Side-chain changes in a minibinder against a C_GCAxxG_C_C family protein

The target was a C_GCAxxG_C_C family protein with this sequence: MRTNEAKNKARIYFGSGYNCAESVLLAIAEDVLKVKHDLIPKIATGFGGGISRQGCICGAVSGAIMGLGLKYGRSSPEELRARTYNRVEEFLRQFRGKHGSLICKELCGCDLSTIEGIRKFRDENVHAEKCTSFVSTAVKIFTILINEIPSEKNSTPIAYEENVRKQDREPKK

The starting binder was an 80-residue helical minibinder: NKYSRAEMKELFDDVIDFIGEEMHLSPEAVERAKKQLMEAYDRLRRRRQAQGDDDEEEFQEEINELVREVIRAAVDAAAQ

The predicted pose of the binder on its target:
Amino acid sequence: MRTNEAKNKARIYFGSGYNCAESVLLAIAEDVLKVKHDLIPKIATGFGGGISRQGCICGAVSGAIMGLGLKYGRSSPEELRARTYNRVEEFLRQFRGKHGSLICKELCGCDLSTIEGIRKFRDENVHAEKCTSFVSTAVKIFTILINEIPSEKNSTPIAYEENVRKQDREPKK
Amino acid sequence: NKYSRAEMKELFDDVIDFIGEEMHLSPEAVERAKKQLMEAYDRLRRRRQAQGDDDEEEFQEEINELVREVIRAAVDAAAQ
């Protein structure tokens, strides 16, 4: 129920003129996490079009990573990075598993840094036919990850998280 | 030479229309940008021809840069 409403809000934001990164972050922050802040979605604006139309990391992915930062991020170097990194890695694994890539120009099939790529994006209606799905997927995966399903309580701790804690145990001068 | 001048104009017009809508440019700003882009493209073509420059990859990079410059100027003008 909440997952369906949040991804629908992200689709509405995306159709109303927000870019893919803004749409995902706005839906996650306001509709999932119930956080309002003047910097949201401003900090996501530059990530649209695979970082300012450069065809790099998908804006929906970037927006979700910022959303994971809102939930799990740290505010000082004394805190462990592992809880954030582990969630981001799982997000990326699920997103790549669903769509086959993390890269805007690969996902879209066009390079938005070129005039030909921009025209192809328009002509094939990539915004509606593909990018809306990336936006929806990003919010869906985020919602799954933050619900922390109890069925994982029989699992051993993630090896990556354990290794990071060992590296961070000894403060350096 | 990948495109005729007419084919290039069509490509430019399509891209400027698309970006202009996304950036909320007025119809007047869009038409001004299209005109400026074709004029800049024509100057680029003449300069390269006069210099005997046949590096197609560099030419395409210069074309992409012209598009970005014209869009930036149109957005800046709209913001005053």

The site comprised the target's helical residues I115, E116, I118, R119, F121 and R122 and its loop residues R53, S113 and T114. The binder's first helix lay along the hydrophobic side chains and arginines, its third helix met the stretch from S113 to I115, and its N-terminal loop reached E116. All structures and binding outcomes described here came from computation, and none was measured. Each trial was built on the best design so far, and its changes were carried forward only if predicted binding became stronger.

Trial 1. E10Q, D54T and Q60M were made together. The binder's E10, in the first helix, had only grazed target R119, while D54 in a loop and Q60 in the third helix had no lasting contact. Predicted binding became much stronger, and all three changes were kept. M60 now rested against target E116, whereas the other two positions gained nothing. Methionine may have covered the hydrocarbon part of that glutamate, although its contribution could not be separated from the removal of two negative charges.

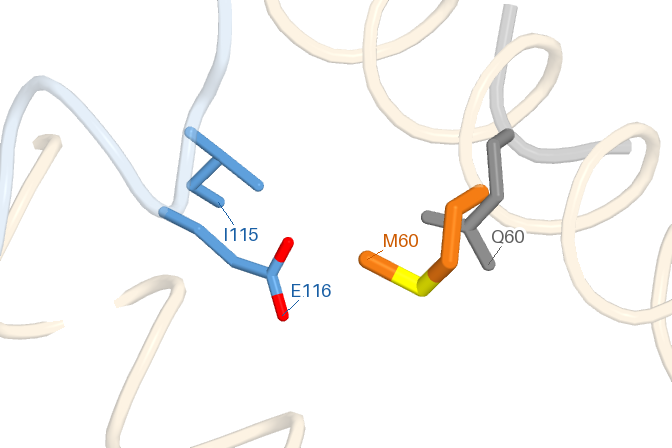
Q60M beside target I115 and E116, with the old side chain gray, the new one orange and target residues blue. These views use one predicted model apiece and draw its polar contacts as dashes; the discussion ignores those that don't recur across predictions.

Trial 2. F59E replaced an aromatic residue of the binder's third helix that had no regular contact with the target. Predicted binding stayed about the same, and the change was dropped. The glutamate found no partner either, which probably explains why so different a side chain mattered so little.

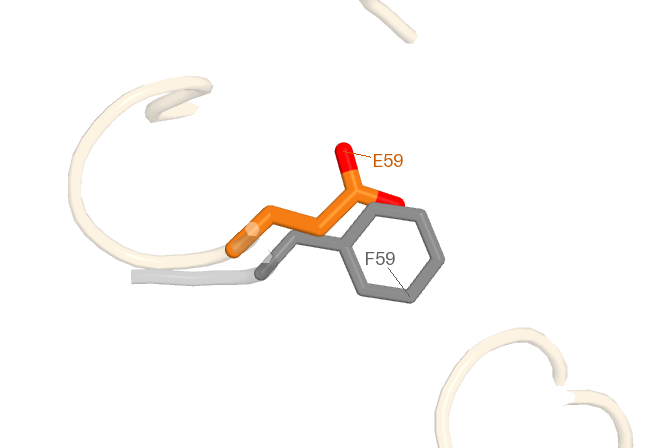
F59E, with no target residue near enough to be drawn.

Trial 3. E61R reversed the charge at another third-helix position that lay clear of the target. There was little difference in predicted binding, so E61 remained. The arginine also stayed out of contact, suggesting that charge here had little bearing on recognition.

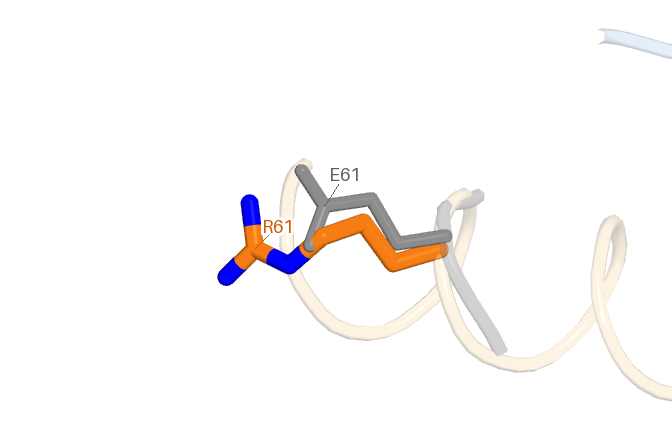
E61R, with no target residue within drawing range.

Trial 4. E28A, in the binder's second helix, was combined with I63V and V67A in the third. E28 had been out of contact, I63 had brushed target I115, and V67 had sat firmly against it. Predicted binding was essentially unchanged, and nothing was retained. V63 and A67 only skimmed I115, while binder L11 gained contact with target E116. The valine's packing at position 67 appeared to be either dispensable or offset elsewhere.

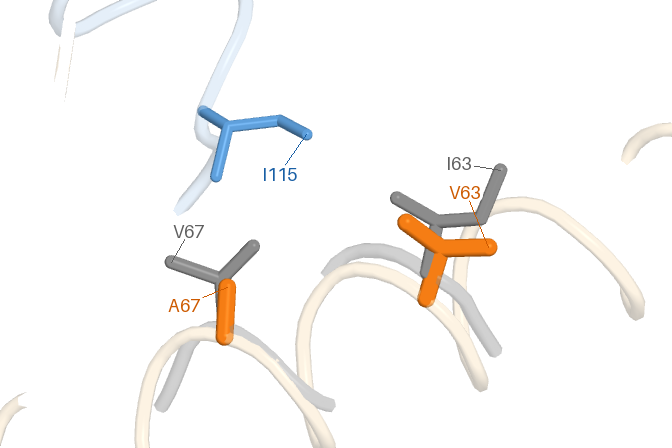
V67A and I63V near target I115.

Trial 5. The changes were Q10R, F18L, E22V and V67R. In the binder's first helix, Q10 had grazed target R119, F18 had nestled against I118, F121 and R122, and E22 had formed a salt bridge with R53. Binder V67 had leaned on target I115. Predicted binding was much weaker, and the set was discarded. The variant could not be placed reliably, so its contacts were unknown. Plausible causes included the loss of the ring, the loss of the acid, and added positive charge facing an arginine-rich site.

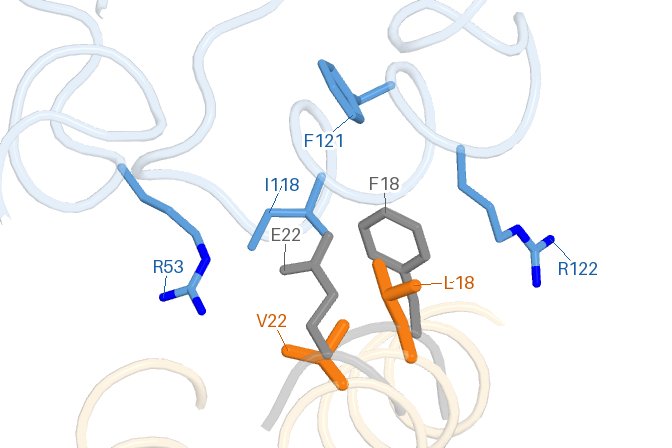
F18L and E22V laid onto the earlier design's pose, with target R53, I118, F121 and R122.

Trial 6. F18Y came with T54D, F59E and V67A. Of the old binder residues, F18 had contacted target I118, F121 and R122, V67 had met I115, and the others had no steady partner. The variant was about level with the best design so far in predicted binding and was set aside. Y18 kept the phenylalanine's partners, presumably because it offered the same ring. A67 again drew back from target I115, binder L11 again reached target E116, and positions 54 and 59 stayed clear.

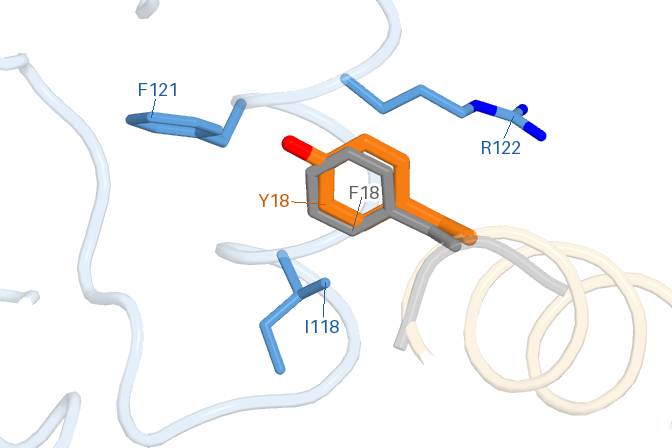
F18Y among target I118, F121 and R122.

Trial 7. D14Q alone altered the first-helix aspartate that had lain against target R119 and R122 and formed salt bridges with both. Predicted binding weakened, and D14 stayed. Glutamine touched only R122 and made no salt bridge. Contacts from binder V15 to target R119 and from binder V67 to target I115 also disappeared. A neutral amide apparently could not replace a carboxylate beside these positive side chains.

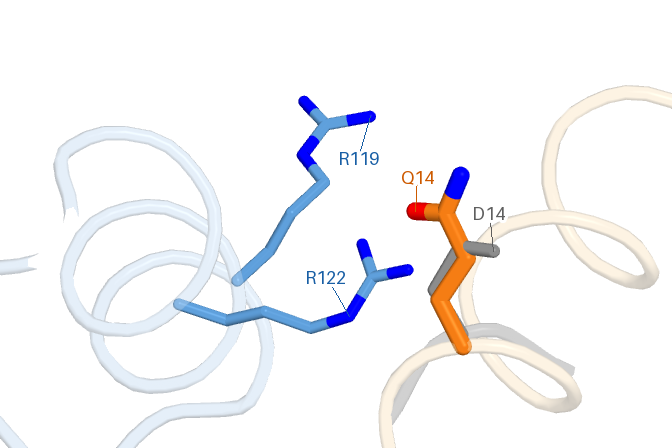
D14Q beside target R119 and R122.

Trial 8. I16V, E39D, E61R and N64D were spread over the binder's three helices. Only N64, in the third, had engaged the target, touching T114 and hydrogen bonding to the backbone of I115. Predicted binding was stronger, and this became the best design so far. D64 kept the same contacts and the other positions made none, so the contacts did not explain the gain. A carboxylate may have accepted the backbone hydrogen bond better than an amide, but N64D was not tested alone.

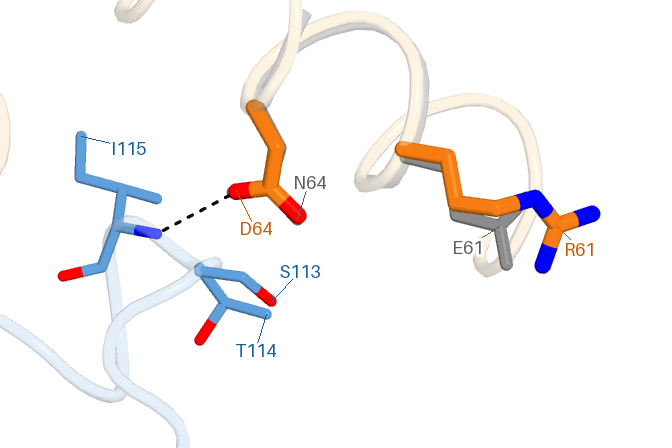
N64D and E61R with target S113, T114 and I115.

Trial 9. D64N, V67A and R68K all fell in the binder's third helix. D64 had engaged target T114 and the I115 backbone, V67 had rested on I115, and R68 had hydrogen bonded to the S113 backbone. The result was weaker predicted binding, and the changes were dropped. N64 preserved its contacts, but A67 and K68 only brushed their partners, while binder L11 gained target E116. Since V67A had been tolerated in other combinations, the lost charge at 64 or the lost hydrogen bond at 68 seemed likelier causes.

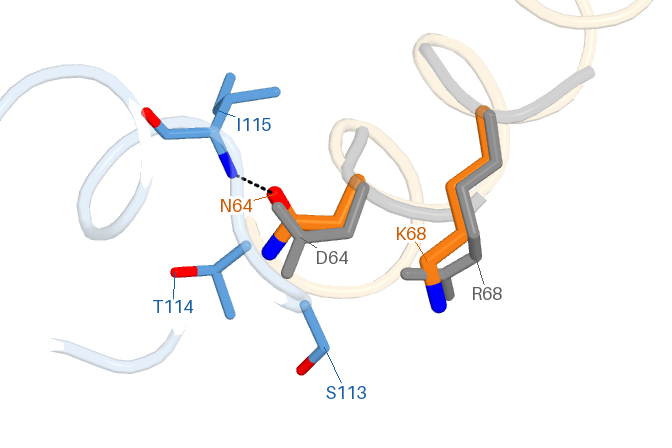
D64N and R68K with target S113, T114 and I115.

Trial 10. F18Y was joined by D39E and F59L. Binder F18 had lain against target I118, F121 and R122, while D39 and F59 had been outside the interface. Predicted binding hardly moved, and none of the changes was adopted. Tyrosine reproduced the ring's contacts and the other two residues made none, suggesting that the site accommodated the hydroxyl without clearly benefiting from it.

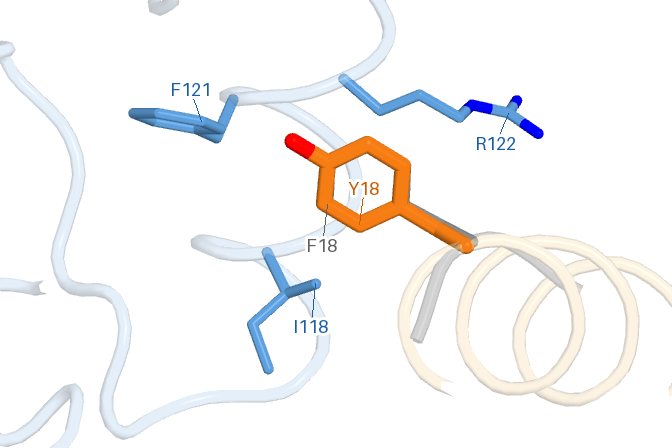
F18Y next to target I118, F121 and R122.

Trial 11. Q10A, D14S and R68S shortened three binder side chains. Q10 had skimmed target R119, D14 had paired with R119 and R122, and R68 had bonded to the S113 backbone. Predicted binding was far weaker, and the variant was rejected. S14 hydrogen bonded to target R122, but A10 and S68 had no lasting contact. Binder V15 also lost target R119, and binder I19 lost target I118. Neutral hydrogen bonds probably compensated poorly for the salt bridges, though the other losses may have contributed.

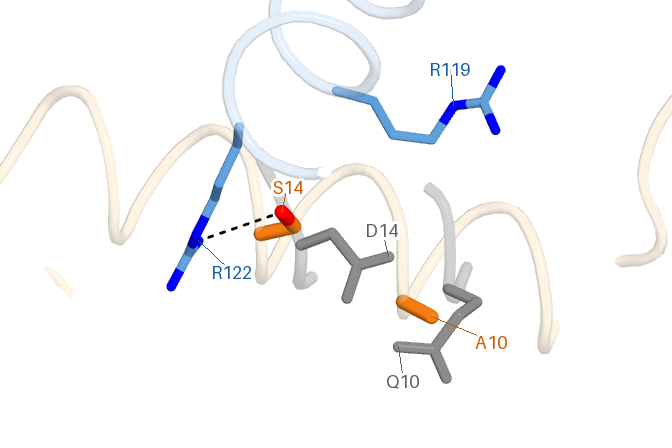
D14S and Q10A near target R119 and R122.

Trial 12. L11I, D14P and I19M in the binder's first helix accompanied R68M. L11 had contacted target I115 and R119, D14 had bridged R119 and R122, I19 had touched I118, and R68 had bonded to the S113 backbone. Much weaker predicted binding followed, and nothing was kept. No dependable arrangement of the complex emerged. Proline removed the charge and, lacking a backbone NH, may also have distorted the helix, but any of the four changes could have shared the blame.

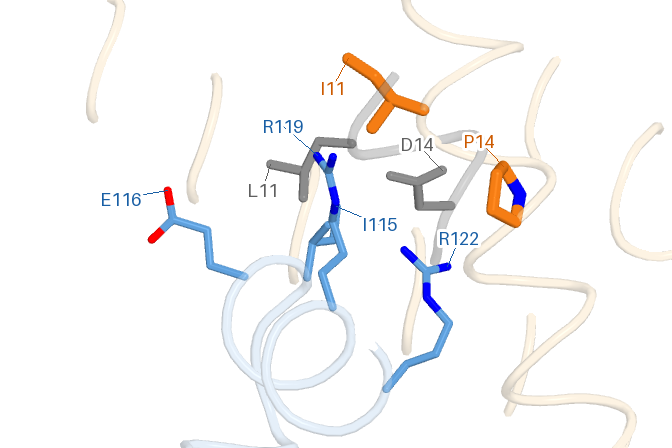
D14P and L11I with target I115, E116, R119 and R122.

Trial 13. A6P, F12I and F18Y all lay in the binder's first helix. A6 had been out of contact, F12 had pressed on target I115, and F18 had met I118, F121 and R122. Predicted binding grew stronger, and all three were carried forward. Neither P6 nor I12 steadily touched the target, and Y18 retained only I118 and R122. Binder L11 gained target E116 and binder M60 gained target I115, while binder V15 lost target R119. The smaller residue at 12 may have let its neighbours resettle, and proline often suits the start of a helix, but neither effect was isolated.

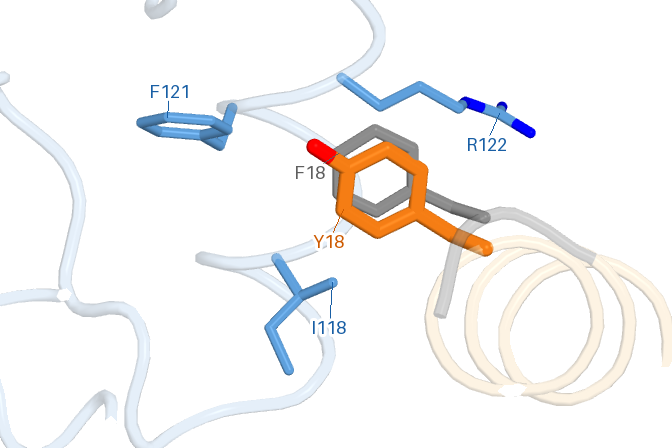
F18Y shown with target I118, F121 and R122.

Trial 14. Y18E, M60K and D64N each altered a charge on the binder. Y18 had rested on target I118 and R122, M60 on I115 and E116, and D64 had engaged T114 and the I115 backbone. Predicted binding became far weaker, so the best design so far stood. The binder's position was too uncertain for contacts to be assigned. Placing charged groups where a ring and a methionine had covered the target's isoleucines was a likely cost, perhaps compounded by D64N.

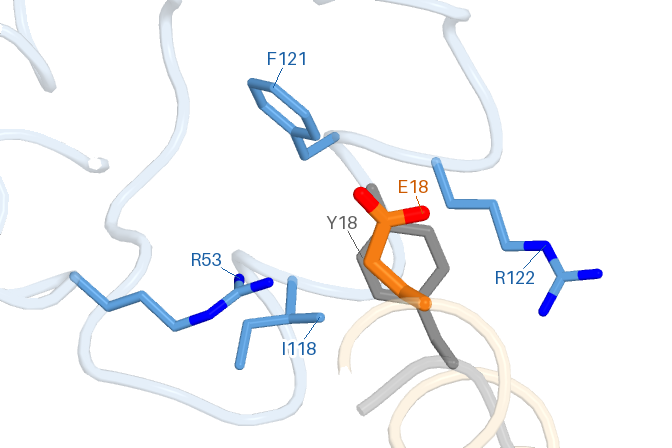
Y18E with target R53, I118, F121 and R122.

Trial 15. K2Y, in the binder's N-terminal loop, was combined with D14W and V15I. K2 had formed a salt bridge with target E116, D14 had paired with R119 and R122, and V15 had contacted I115 and I118. This set gave much weaker predicted binding and was discarded. W14 spread over target I118, R119 and R122, and I15 kept the valine's partners, but Y2 made no steady contact. Binder L11 lost target E116, and binder M60 lost both I115 and E116. Added bulk seemingly could not make up for the missing salt bridges.

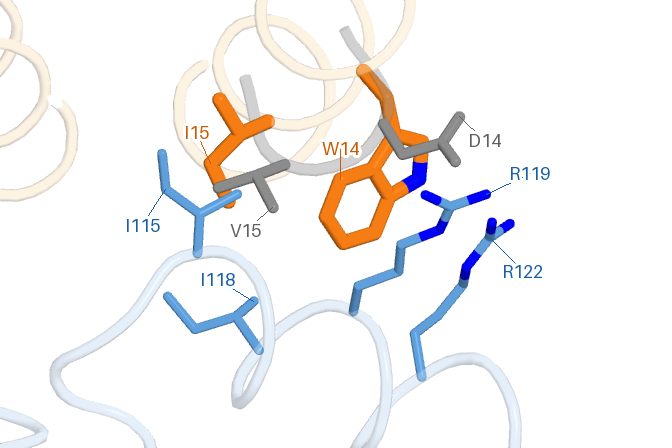
D14W and V15I with target I115, I118, R119 and R122.

Trial 16. The changes were L11I, D14L, M60S and R68V. Binder L11 had touched target I115, E116 and R119, D14 had bridged R119 and R122, M60 had covered I115 and E116, and R68 had bonded to the S113 backbone. Predicted binding was far weaker, and none was retained. The modelled complex was too uncertain to interpret. Leucine resembles aspartate in shape but cannot pair with arginine, and the shorter residues at 60 and 68 may have fallen short of their partners.

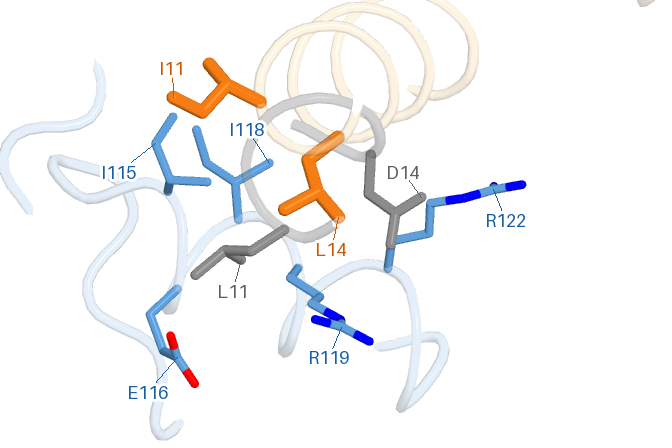
D14L and L11I with target I115, E116, I118, R119 and R122.

Trial 17. D14N alone exchanged the binder's partner for target R119 and R122 for an amide of nearly the same size. Predicted binding was weaker, and the aspartate was kept. N14 still lay against R119 and made a backbone hydrogen bond with R122, but the salt bridges vanished, as did the contact between binder L11 and target E116. Together with D14Q, this pointed to charge as the property that mattered at position 14.

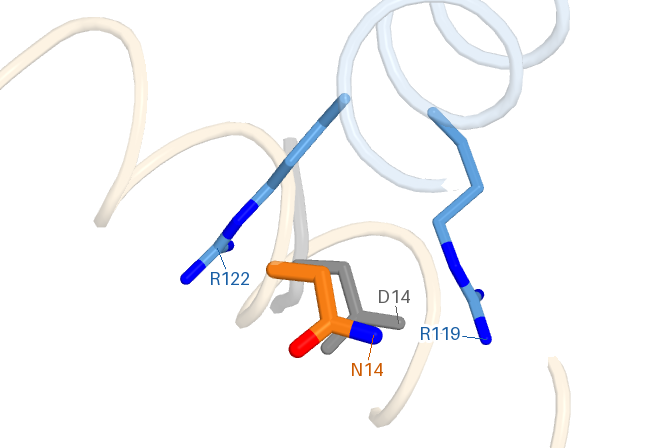
D14N beside target R119 and R122.

Trial 18. M23E replaced a methionine in the binder's first helix that had only grazed target R53. Predicted binding strengthened, and the change was kept. E23 formed a salt bridge with R53 alongside that of binder E22, and binder I19 came to rest against the same arginine. The gain most likely came from turning a marginal contact into a complementary charge pair.

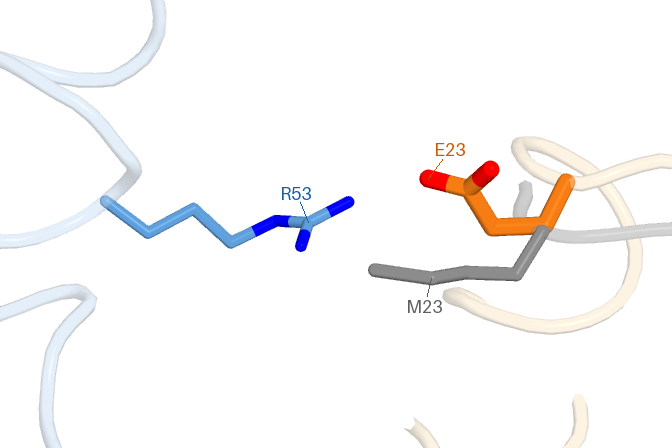
M23E beside target R53.

The design from trial 18 was the best overall, with much stronger predicted binding than the start and a confidently modelled interface, in which binder Y18 also touched target F121. It carried A6P, E10Q, F12I, I16V, F18Y, M23E, E39D, D54T, Q60M, E61R and N64D.

Its sequence was: NKYSRPEMKQLIDDVVDYIGEEEHLSPEAVERAKKQLMDAYDRLRRRRQAQGDTDEEEFMREIDELVREVIRAAVDAAAQ

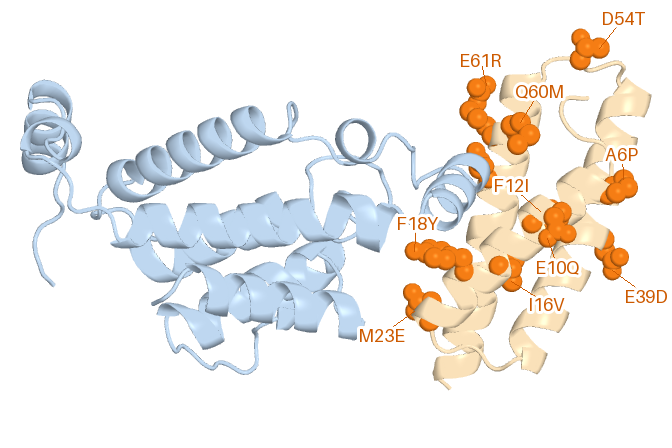
The whole final complex, with the target pale blue, the binder pale orange and side chains that differ from the start as orange spheres.

The predictions favored a binder that covered the target's hydrophobic side chains and met the surrounding arginines with acids. The clearest evidence, from single changes, supported aspartate at binder position 14 for target R119 and R122, and glutamate at 23, beside E22, for target R53. Binder L11, V15 and M60 supplied nonpolar cover around target I115, and either phenylalanine or tyrosine at 18 suited target I118, F121 and R122. Evidence from combined changes also favored binder D64 and R68 for hydrogen bonds to the target backbone, and K2 opposite target E116. Binder positions 59 and 61 were permissive, and 67 tolerated alanine. Above all, the predictions argued against removing the negative charge at 14. They also disfavored combinations that took away the ring at 18, shortened R68, put proline in the middle of the first helix, or brought positive side chains to 60 or 67 beside target I115.